Q: A single glutamate on the target meets the starting binder through a salt bridge, a hydrogen bond and packing. The target is an SDR family oxidoreductase from unclassified Chloroflexota, possibly just one domain of it, and the design is a 73-residue minibinder.

The target's sequence is MDLGLKGKTALVAAASKGLGRAIAEEFAREGSRVALCSREEAAITAAAKEIERRTGNREVLPIAADLATPEGCESFVQLALSRFGAIDILIVNAGGPPPGRFDDLDDAAWQKAVELTLFSAVRLTRMVLPQMRKQGGGSIVYSTSTSVRQPTQYLNLILSNAIRAAVQGMMKTLSSDLAKDGVRVNAVQPGRIATDRLVQLDADTARRQGTSPDEVRRRYESTVIPMGRYGTPEEYAAAVVFIASPKASYIAGVSLQVDGGMLMSMF

The binder starts as GVRMREPDEDVENYVYIGVRIKFRDDGEEESNLYAIPMDLDKDTKDDVKENALEDFREDYPGIEPLSVKILNS

Predicted complex (target, then binder):
């Protein structure tokens, strides 16, 4: 299936590693022009170079930007637009807030989570819309989490759950409001996808439970995930890139779980 | 608009950074965004600022900046 992505311009937020990196690489493999950002200059540059090497696509633009600030969001969007002259796709993938128990989290921790995760989504969306409207359409995908629908008992993710739920609410309203502009808006919700971040979360869980990270993973694979394994970043990226693509032209306002059957809810 | 500076011919290890320069022109405060390639092998943040200032002086000869801010920090 040709996804119709050749020559399309995709902006992938927070893409130096993990899911964002895999998404950026999949767009590049499909022939898109890709702008990707991270706060870390060396990390985002290395990611862009490796994507070029692995895909043969030279239209890969690394940008150093702090998405926790309005100026960082503006810089990412405006530099990408200046380079490529268009914005067809925005993938919002800001880093998740740190874990913590409610009683251990002060207002500063909440404020940082709101700035990074919620306001990056608000600001990036606001800043791409003028160009998308000028072009007569676009596609916006928010990468959130299955834990918004089904918090896990093994993770203290109250910041991520609360803030990503707000992003989910914004996604649903925008999907209706922006349809007349030809802009599709969707969310994709990863389950247990094997990234360095998930390895760290498993290690934290293992310490709390007095066991090993390998045992934590095996328990998830044998008892929690019906498919019996963690997903790969590439499997997640394939779902995101399809939903963002012209081949998903009648898909709007959905929250797609990519979780190996882990969620127990029907909706 | 954004003025986008091209990297030097032999630089392969670089990243784009936005630099906001605020200034006053005809009594009005304005700002421009400069897209500067940072050579990770040799440039410091001061070099990035100076490259943005070089481009600014070309755009606005005779005007002094009010501020120069790198947008990734």
């Amino acid at each position: 299936m040709d996804l119709g992505l050749k020559g399309k311009t995709a902006l992938v937020a927070a893409a130096s590693k993990g899911l964002g990196r895999a998404i950026a690489e999949e767009f590049a493999r499909e022939g898109s022009r890709v702008a990707l950002c991270s706060r870390e200059e060396a990390a985002i540059t290395a990611a862009a170079k490796e994507i070029e090497r692995r895909t043969g696509n030279r239209e890969v633009l690394p940008i150093a930007a702090d998405l926790a600030t309005p100026e960082g969001c503006e810089s990412f969007v405006q530099l990408a637009l200046s380079r490529f002259g268009a914005i067809d796709i925005l993938i919002v993938n800001a880093g998740g807030p740190p874990p913590g128990r409610f009683d251990d989290l002060d207002d500063a921790a909440w404020q940082k989570a709101v700035e990074l995760t919620l306001f990056s989504a608000v600001r990036l969306t606001r800043m791409v819309l003028p160009q998308m409207r000028k072009q007569g359409g676009g596609s916006i995908v928010y990468s959130t989490s299955t834990s918004v629908r089904q918090p896990t008992q093994y993770l203290n993710l109250i910041l991520s759950n609360a803030i990503r739920a707000a992003v989910q609410g914004m996604m649903k309203t925008l999907s209706s409001d922006l349809a007349k502009d030809g802009v599709r808006v969707n969310a994709v919700q990863p389950g247990r996808i094997a990234t360095d971040r998930l390895v760290q979360l498993d290690a934290d869980t293992a310490r709390r439970q007095g066991t090993s990270p390998d045992e934590v993973r095996r328990r998830y694979e044998s008892t929690v995930i019906p498919m019996g394994r963690y997903g790969t970043p590439e499997e997640y990226a394939a779902a995101v890139v399809f939903i963002a693509s012209p081949k998903a032209s009648y898909i709007a306002g959905v929250s797609l779980q990519v979780d190996g059957g882990m969620l127990m809810s029907m909706f | 608009g954004v003025r986008m500076r091209e990297p030097d011919e032999d630089v392969e290890n670089y990243v784009y950074i936005g630099v906001r320069i605020k200034f006053r022109d005809d009594g009005e405060e304005e700002s421009n965004l400069y897209a500067i390639p940072m050579d990770l092998d040799k440039d410091t943040k001061d070099d990035v600022k100076e490259n943005a200032l070089e481009d600014f002086r070309e755009d606005y000869p005779g005007i002094e900046p009010l501020s120069v801010k790198i947008l990734n920090s």

What holds them together?

A: Every structure and effect on binding here is computed by a prediction model, not measured in a laboratory. That glutamate is the target's Glu41. The binder's second strand pairs with the target's strand edge, Tyr16 making backbone hydrogen bonds to target Pro62 and Ala64, while binder Val15 packs alongside. Other binder side chains rest on the target helix running from Glu71 to Arg83.

Q: Each step is compared with the incumbent, the best design so far. Binder Leu33, on the third strand, packs against target Gln78 and Leu79. Would the binder bind better or worse after L33I?

A: Neither, it is predicted to be similar, so the incumbent stays. Isoleucine keeps target Gln78 and trades Leu79 for Glu74. The equally sized, greasy side chain seems to exchange one patch of helix for another.

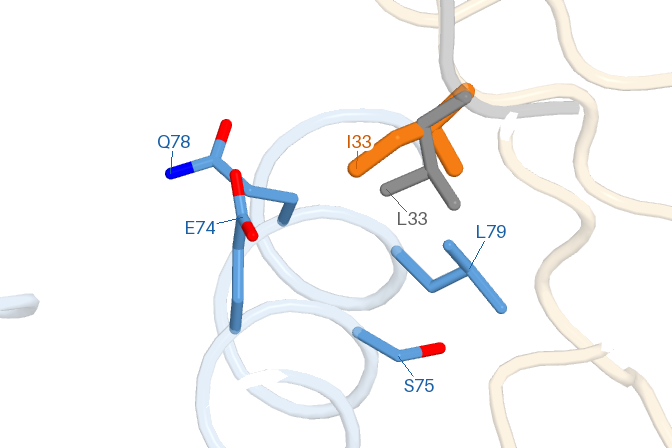
Close-up of L33I with target Glu74, Ser75, Gln78 and Leu79, showing the old side chain in gray, the new one in orange and target residues in blue. Here and below, any dashes link polar atoms that lie close in one sampled model; the text goes by what most predictions agree on, which may be fewer bonds.

Q: Binder Leu40, in a loop, lies against target Glu41 and Thr45. Would L40A be a gain or a loss for binding?

A: Neither one, by the prediction, and it is not kept. Alanine only grazes target Thr45, but binder Asn13 now packs on target Lys49 and binder Val15 on target Ile44, which may compensate.

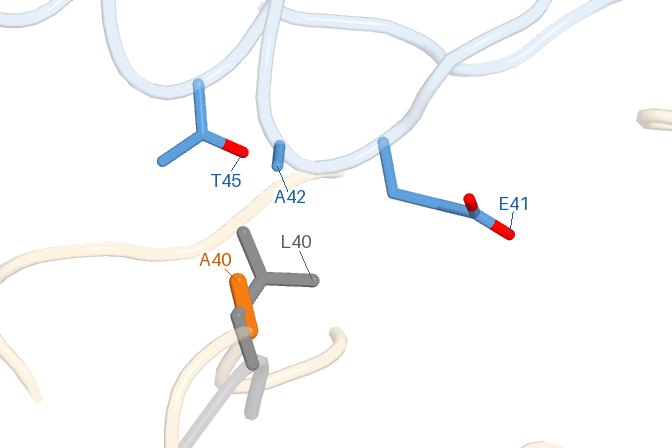
Close-up of L40A with target Glu41, Ala42 and Thr45.

Q: Binder Leu71, another loop residue, sits on target Glu71 and Ser75. Should I expect L71A to boost binding?

A: No, expect no change, and the incumbent stands. Alanine just brushes target Glu71, Gly72 and Ser75, so leucine's bulk apparently adds little in this design.

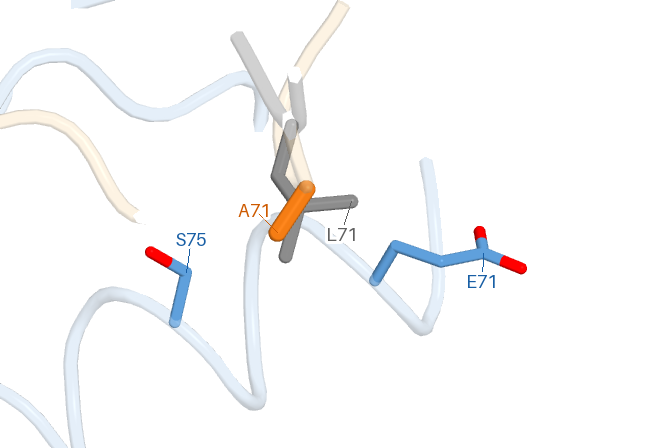
Close-up of L71A with target Glu71 and Ser75.

Q: Next come M4D, R20H and L71R together. Binder Met4, on the first strand, leans on target Ser82 and Arg83, binder Arg20 forms a salt bridge with target Glu74, and binder Leu71 lies as before. Will these let the binder engage more strongly?

A: No, far less strongly in the prediction, and they are dropped. The model cannot place the binder reliably, so there are no new contacts to read. Aspartate removes a greasy side chain and the mostly neutral histidine is a poor salt bridge partner, but no single swap can be blamed.

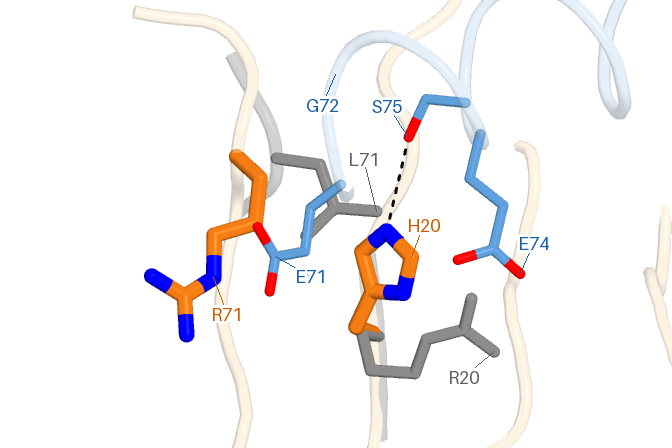
Close-up of L71R and R20H with target Glu71, Gly72, Glu74 and Ser75.

Q: Binder Glu12, in a loop, hardly reaches target Lys49. Would E12I hurt how the binder sticks?

A: No, the model shows no real effect, and glutamate stays. Isoleucine is just as marginal against that lysine, suggesting the negative charge contributes little.

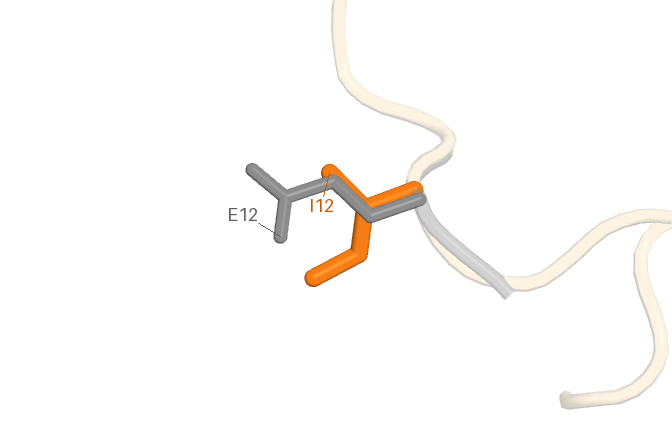
Close-up of E12I, with no target residue near enough to draw.

Q: Binder Tyr14, on the second strand, only skims target Thr45 and Pro62. Is binding better or worse after Y14N?

A: Worse, according to the model, so tyrosine remains. Asparagine skims the same residues, which leaves the decline unexplained by contacts. Tyrosine suits strands better than asparagine does and may steady this one.

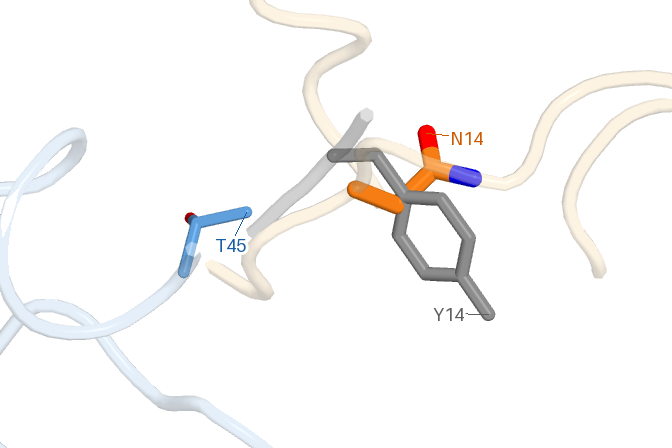
Close-up of Y14N with target Thr45.

Q: Back at binder Glu12, with its faint touch on target Lys49, is E12N a gain or a loss?

A: Neither is predicted, and the incumbent holds. Asparagine also scarcely meets the lysine, probably lying too far out to matter.

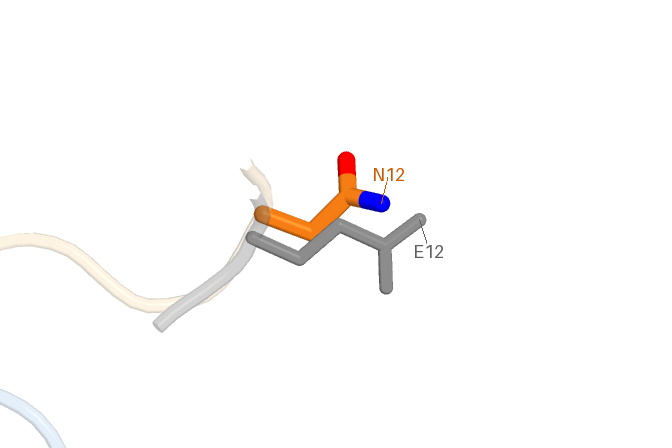
Close-up of E12N, with no target residue in drawing range.

Q: Now take N13Y, K45N and K69Y. Binder Asn13, in a loop, grazes target Thr45 and Lys49. Binder Lys45, on the helix, forms the salt bridge with target Glu41, and binder Lys69, on the fourth strand, brushes target Glu71. Should I expect a boost?

A: No, expect a decline, and the set is discarded. Binder Tyr13 packs on target Thr45 and Lys49, and binder Leu40 gains target Ala42. However, binder Asn45 and Tyr69 make no lasting contact, and binder Asn72 loses its hydrogen bond to target Glu41. Losing both polar links to that glutamate may outweigh the added packing, though the swaps cannot be separated.

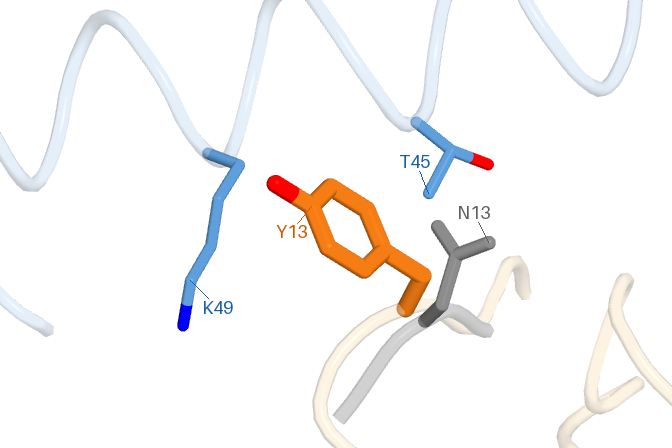
Close-up of N13Y with target Thr45 and Lys49.

Q: Will E12H, again replacing the binder glutamate that just reaches target Lys49, strengthen engagement?

A: No, the predicted grip is about the same, and it is not adopted. Histidine stays on the fringe of that lysine too. This position appears largely indifferent to chemistry.

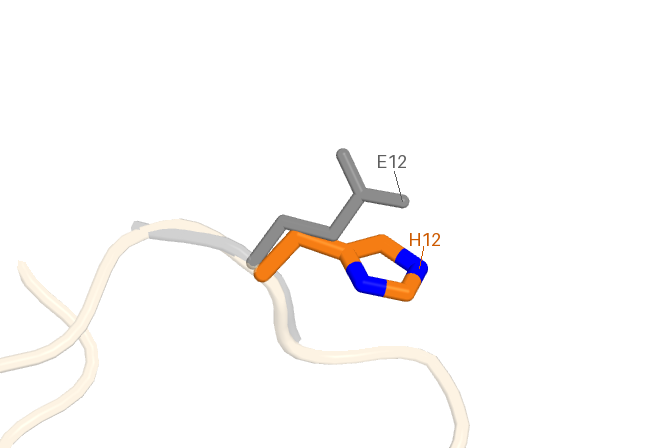
Close-up of E12H, with no target residue close enough to show.

Q: Consider M4K, N13P and R20K. Binder Met4 rests on target Ser82 and Arg83, binder Asn13 is barely in reach of target Thr45 and Lys49, and binder Arg20 pairs with target Glu74. Would these hurt?

A: Yes, they are predicted to hurt badly, and none is kept. No dependable bound arrangement emerges. Lysine at binder position 4 could repel target Arg83, proline restricts the backbone, and lysine at 20 keeps the charge but lacks arginine's forked tip. Any of these could contribute.

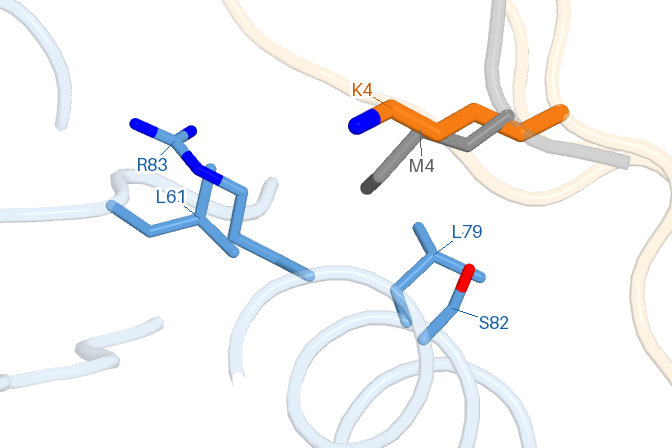
Close-up of M4K with target Leu61, Leu79, Ser82 and Arg83.

Q: K45Y replaces the binder lysine that bridges to target Glu41. Better or worse?

A: Neither, modelled binding is similar, so lysine stays. Tyrosine hydrogen bonds to the same glutamate, and a neutral donor can apparently stand in for the charge.

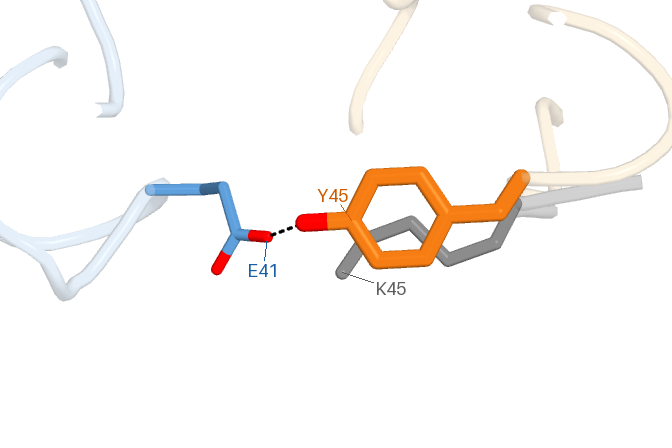
Close-up of K45Y with target Glu41.

Q: Binder Ile17, on the second strand, packs against target Ala64. Is I17V a gain or a loss?

A: The prediction shows neither, leaving the incumbent in place. The shorter valine only brushes target Ala64 and Leu79, and binder Lys45 loses its bridge to target Glu41. Neither that bridge nor the snug packing seems essential.

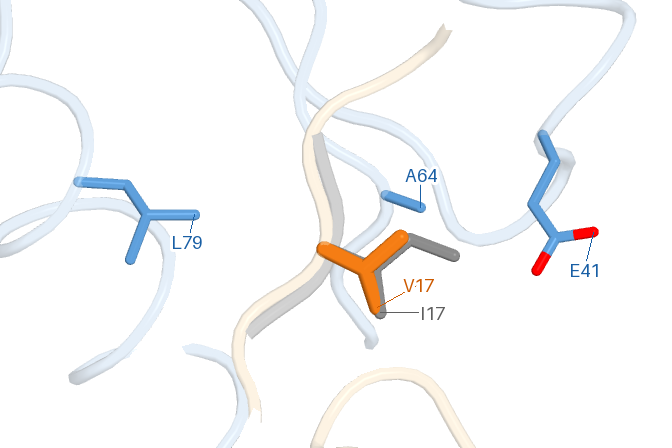
Close-up of I17V with target Glu41, Ala64 and Leu79.

Q: Binder Ile70, on the fourth strand, has no consistent contact with the target. Should I expect I70L to boost binding?

A: Yes, a boost is predicted, and this becomes the incumbent. Leucine makes no consistent contact either, but its neighbors gain some. Binder Leu71 forms a backbone hydrogen bond with target Asp66, and binder Asn72 hydrogen bonds to the backbone of target Arg39. Moving the side chain's branch point may let the binder's tail settle more favorably.

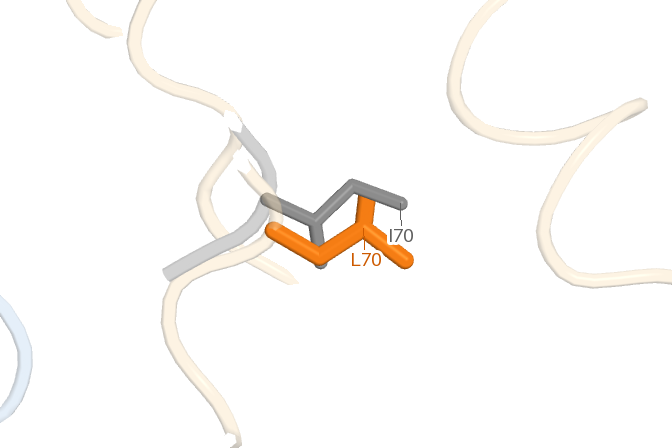
Close-up of I70L, with no target residue near enough to appear.

Q: On top of I70L come D26G, L33I and L71M. Binder Asp26, in a loop, has no regular target partner. Binder Leu33 lies on target Gln78 and Leu79, and binder Leu71 on target Glu71 and Ser75, with its backbone bond to Asp66. Will the binder engage more strongly?

A: Yes, more strongly by the prediction, and all three swaps join the incumbent. Binder Gly26 stays clear of the target. Binder Ile33 packs on target Glu74 and Gln78, binder Met71 spans target Glu71, Glu74 and Ser75, and binder Met4 gains target Leu79. The bonds to target Asp66 and Arg39 disappear, binder Val2 leaves target Gln78, and binder Asn72 no longer packs on target Ala65.

Better coverage of the helix may explain the gain, or glycine may ease a turn. L33I alone was neutral in the starting design, and no swap here can take sole credit.

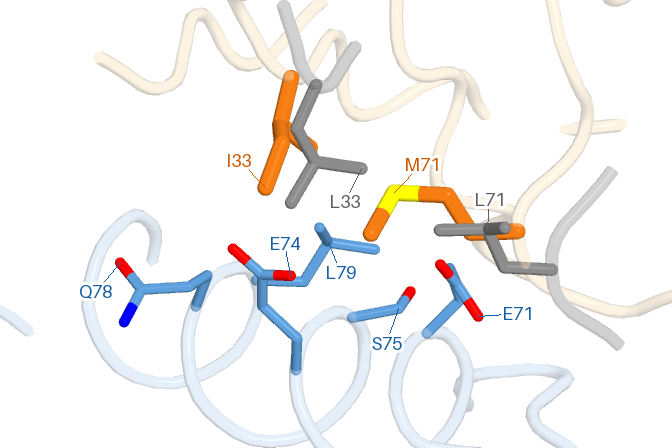
Close-up of L71M and L33I with target Glu71, Glu74, Ser75, Gln78 and Leu79.

Q: Take M4Q, L40S and K45Q. Binder Met4 now packs on target Leu79 and Arg83, binder Leu40 on target Glu41 and Thr45, and binder Lys45 bridges to that glutamate. Would these hurt?

A: Yes, the model says they hurt, so the incumbent stays. Binder Gln4 keeps only target Arg83, binder Ser40 hardly meets target Thr45, and binder Gln45 hydrogen bonds to target Glu41. Binder Val2 regains target Gln78, while binder Val15 leaves target Glu41. Making two greasy positions polar plausibly thins the packing, though the blame cannot be divided.

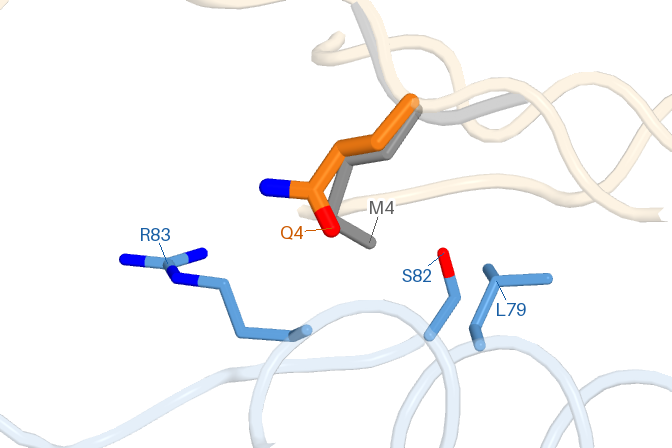
Close-up of M4Q with target Leu79, Ser82 and Arg83.

Q: What about M4F, Y14W and I33L? Binder Met4 rests on target Leu79 and Arg83, binder Tyr14 skims target Thr45 and Pro62, and binder Ile33 lies on target Glu74 and Gln78. Better or worse?

A: Far worse, in the prediction, and they are set aside. Binder Phe4 adds target Ser82, binder Trp14 additionally grazes target Leu61, and binder Leu33 shifts to target Ser75 and Leu79. Binder Val2 picks up target Gln78 and binder Ile17 target Glu41, while binder Met71 gains a backbone bond to target Asp66 but leaves Glu74. These contacts do not explain so large a drop. The bulkier rings may strain the fit, but no swap is isolated.

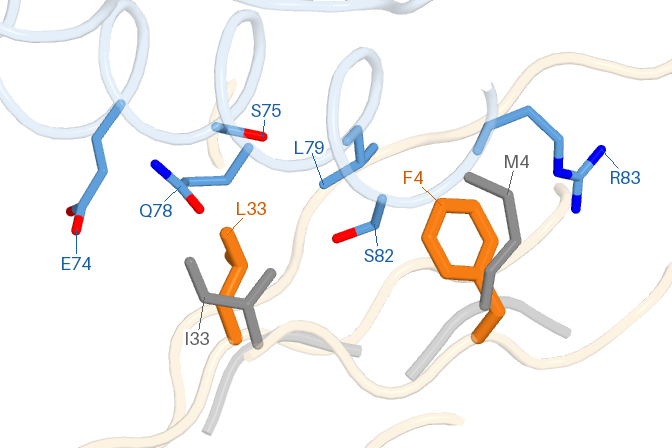
Close-up of M4F and I33L with target Glu74, Ser75, Gln78, Leu79, Ser82 and Arg83.

Q: Which design comes out best?

A: The one carrying D26G, L33I, I70L and L71M, predicted to bind far better than the start, with a confidently modelled interface.

Its sequence is GVRMREPDEDVENYVYIGVRIKFRDGGEEESNIYAIPMDLDKDTKDDVKENALEDFREDYPGIEPLSVKLMNS

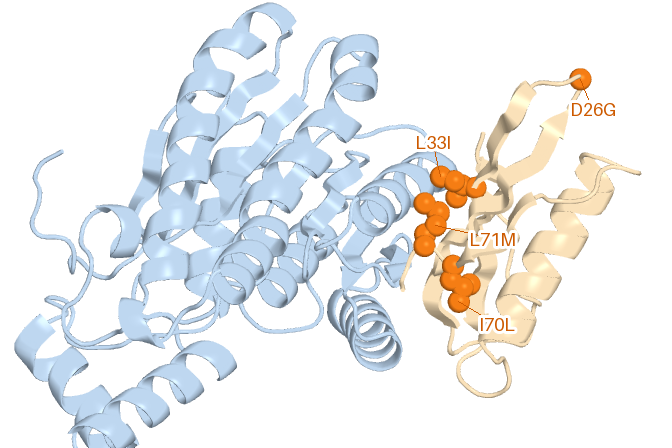
The whole final complex, with the target pale blue, the binder pale orange and side chains that differ from the start as orange spheres.

Q: What does this target want from a binder?

A: The predictions favor a strand paired with target Pro62 and Ala64, held by binder Val15 and Tyr16, although neither was varied. They also favor nonpolar side chains along the target helix: binder Met4 and Ala35 on Leu79, with binder Ile33 and Met71 beside Glu74. Around these, binder Arg20 pairs with target Glu74, and binder Glu6 and Tyr16 make polar links to target Arg83. Target Glu41 takes hydrogen bond donors from binder Asn72 and position 45, where the charge seems optional.

Away from the main contacts, the predictions favor leucine at binder position 70 and tyrosine over asparagine at 14. Binder position 12 is permissive, and 17, 40 and 71 each tolerate a smaller side chain singly. Avoid stripping both polar partners from target Glu41, and be wary of replacing binder Met4 or Arg20. Every design that did so has weaker predicted binding, though always with other swaps alongside.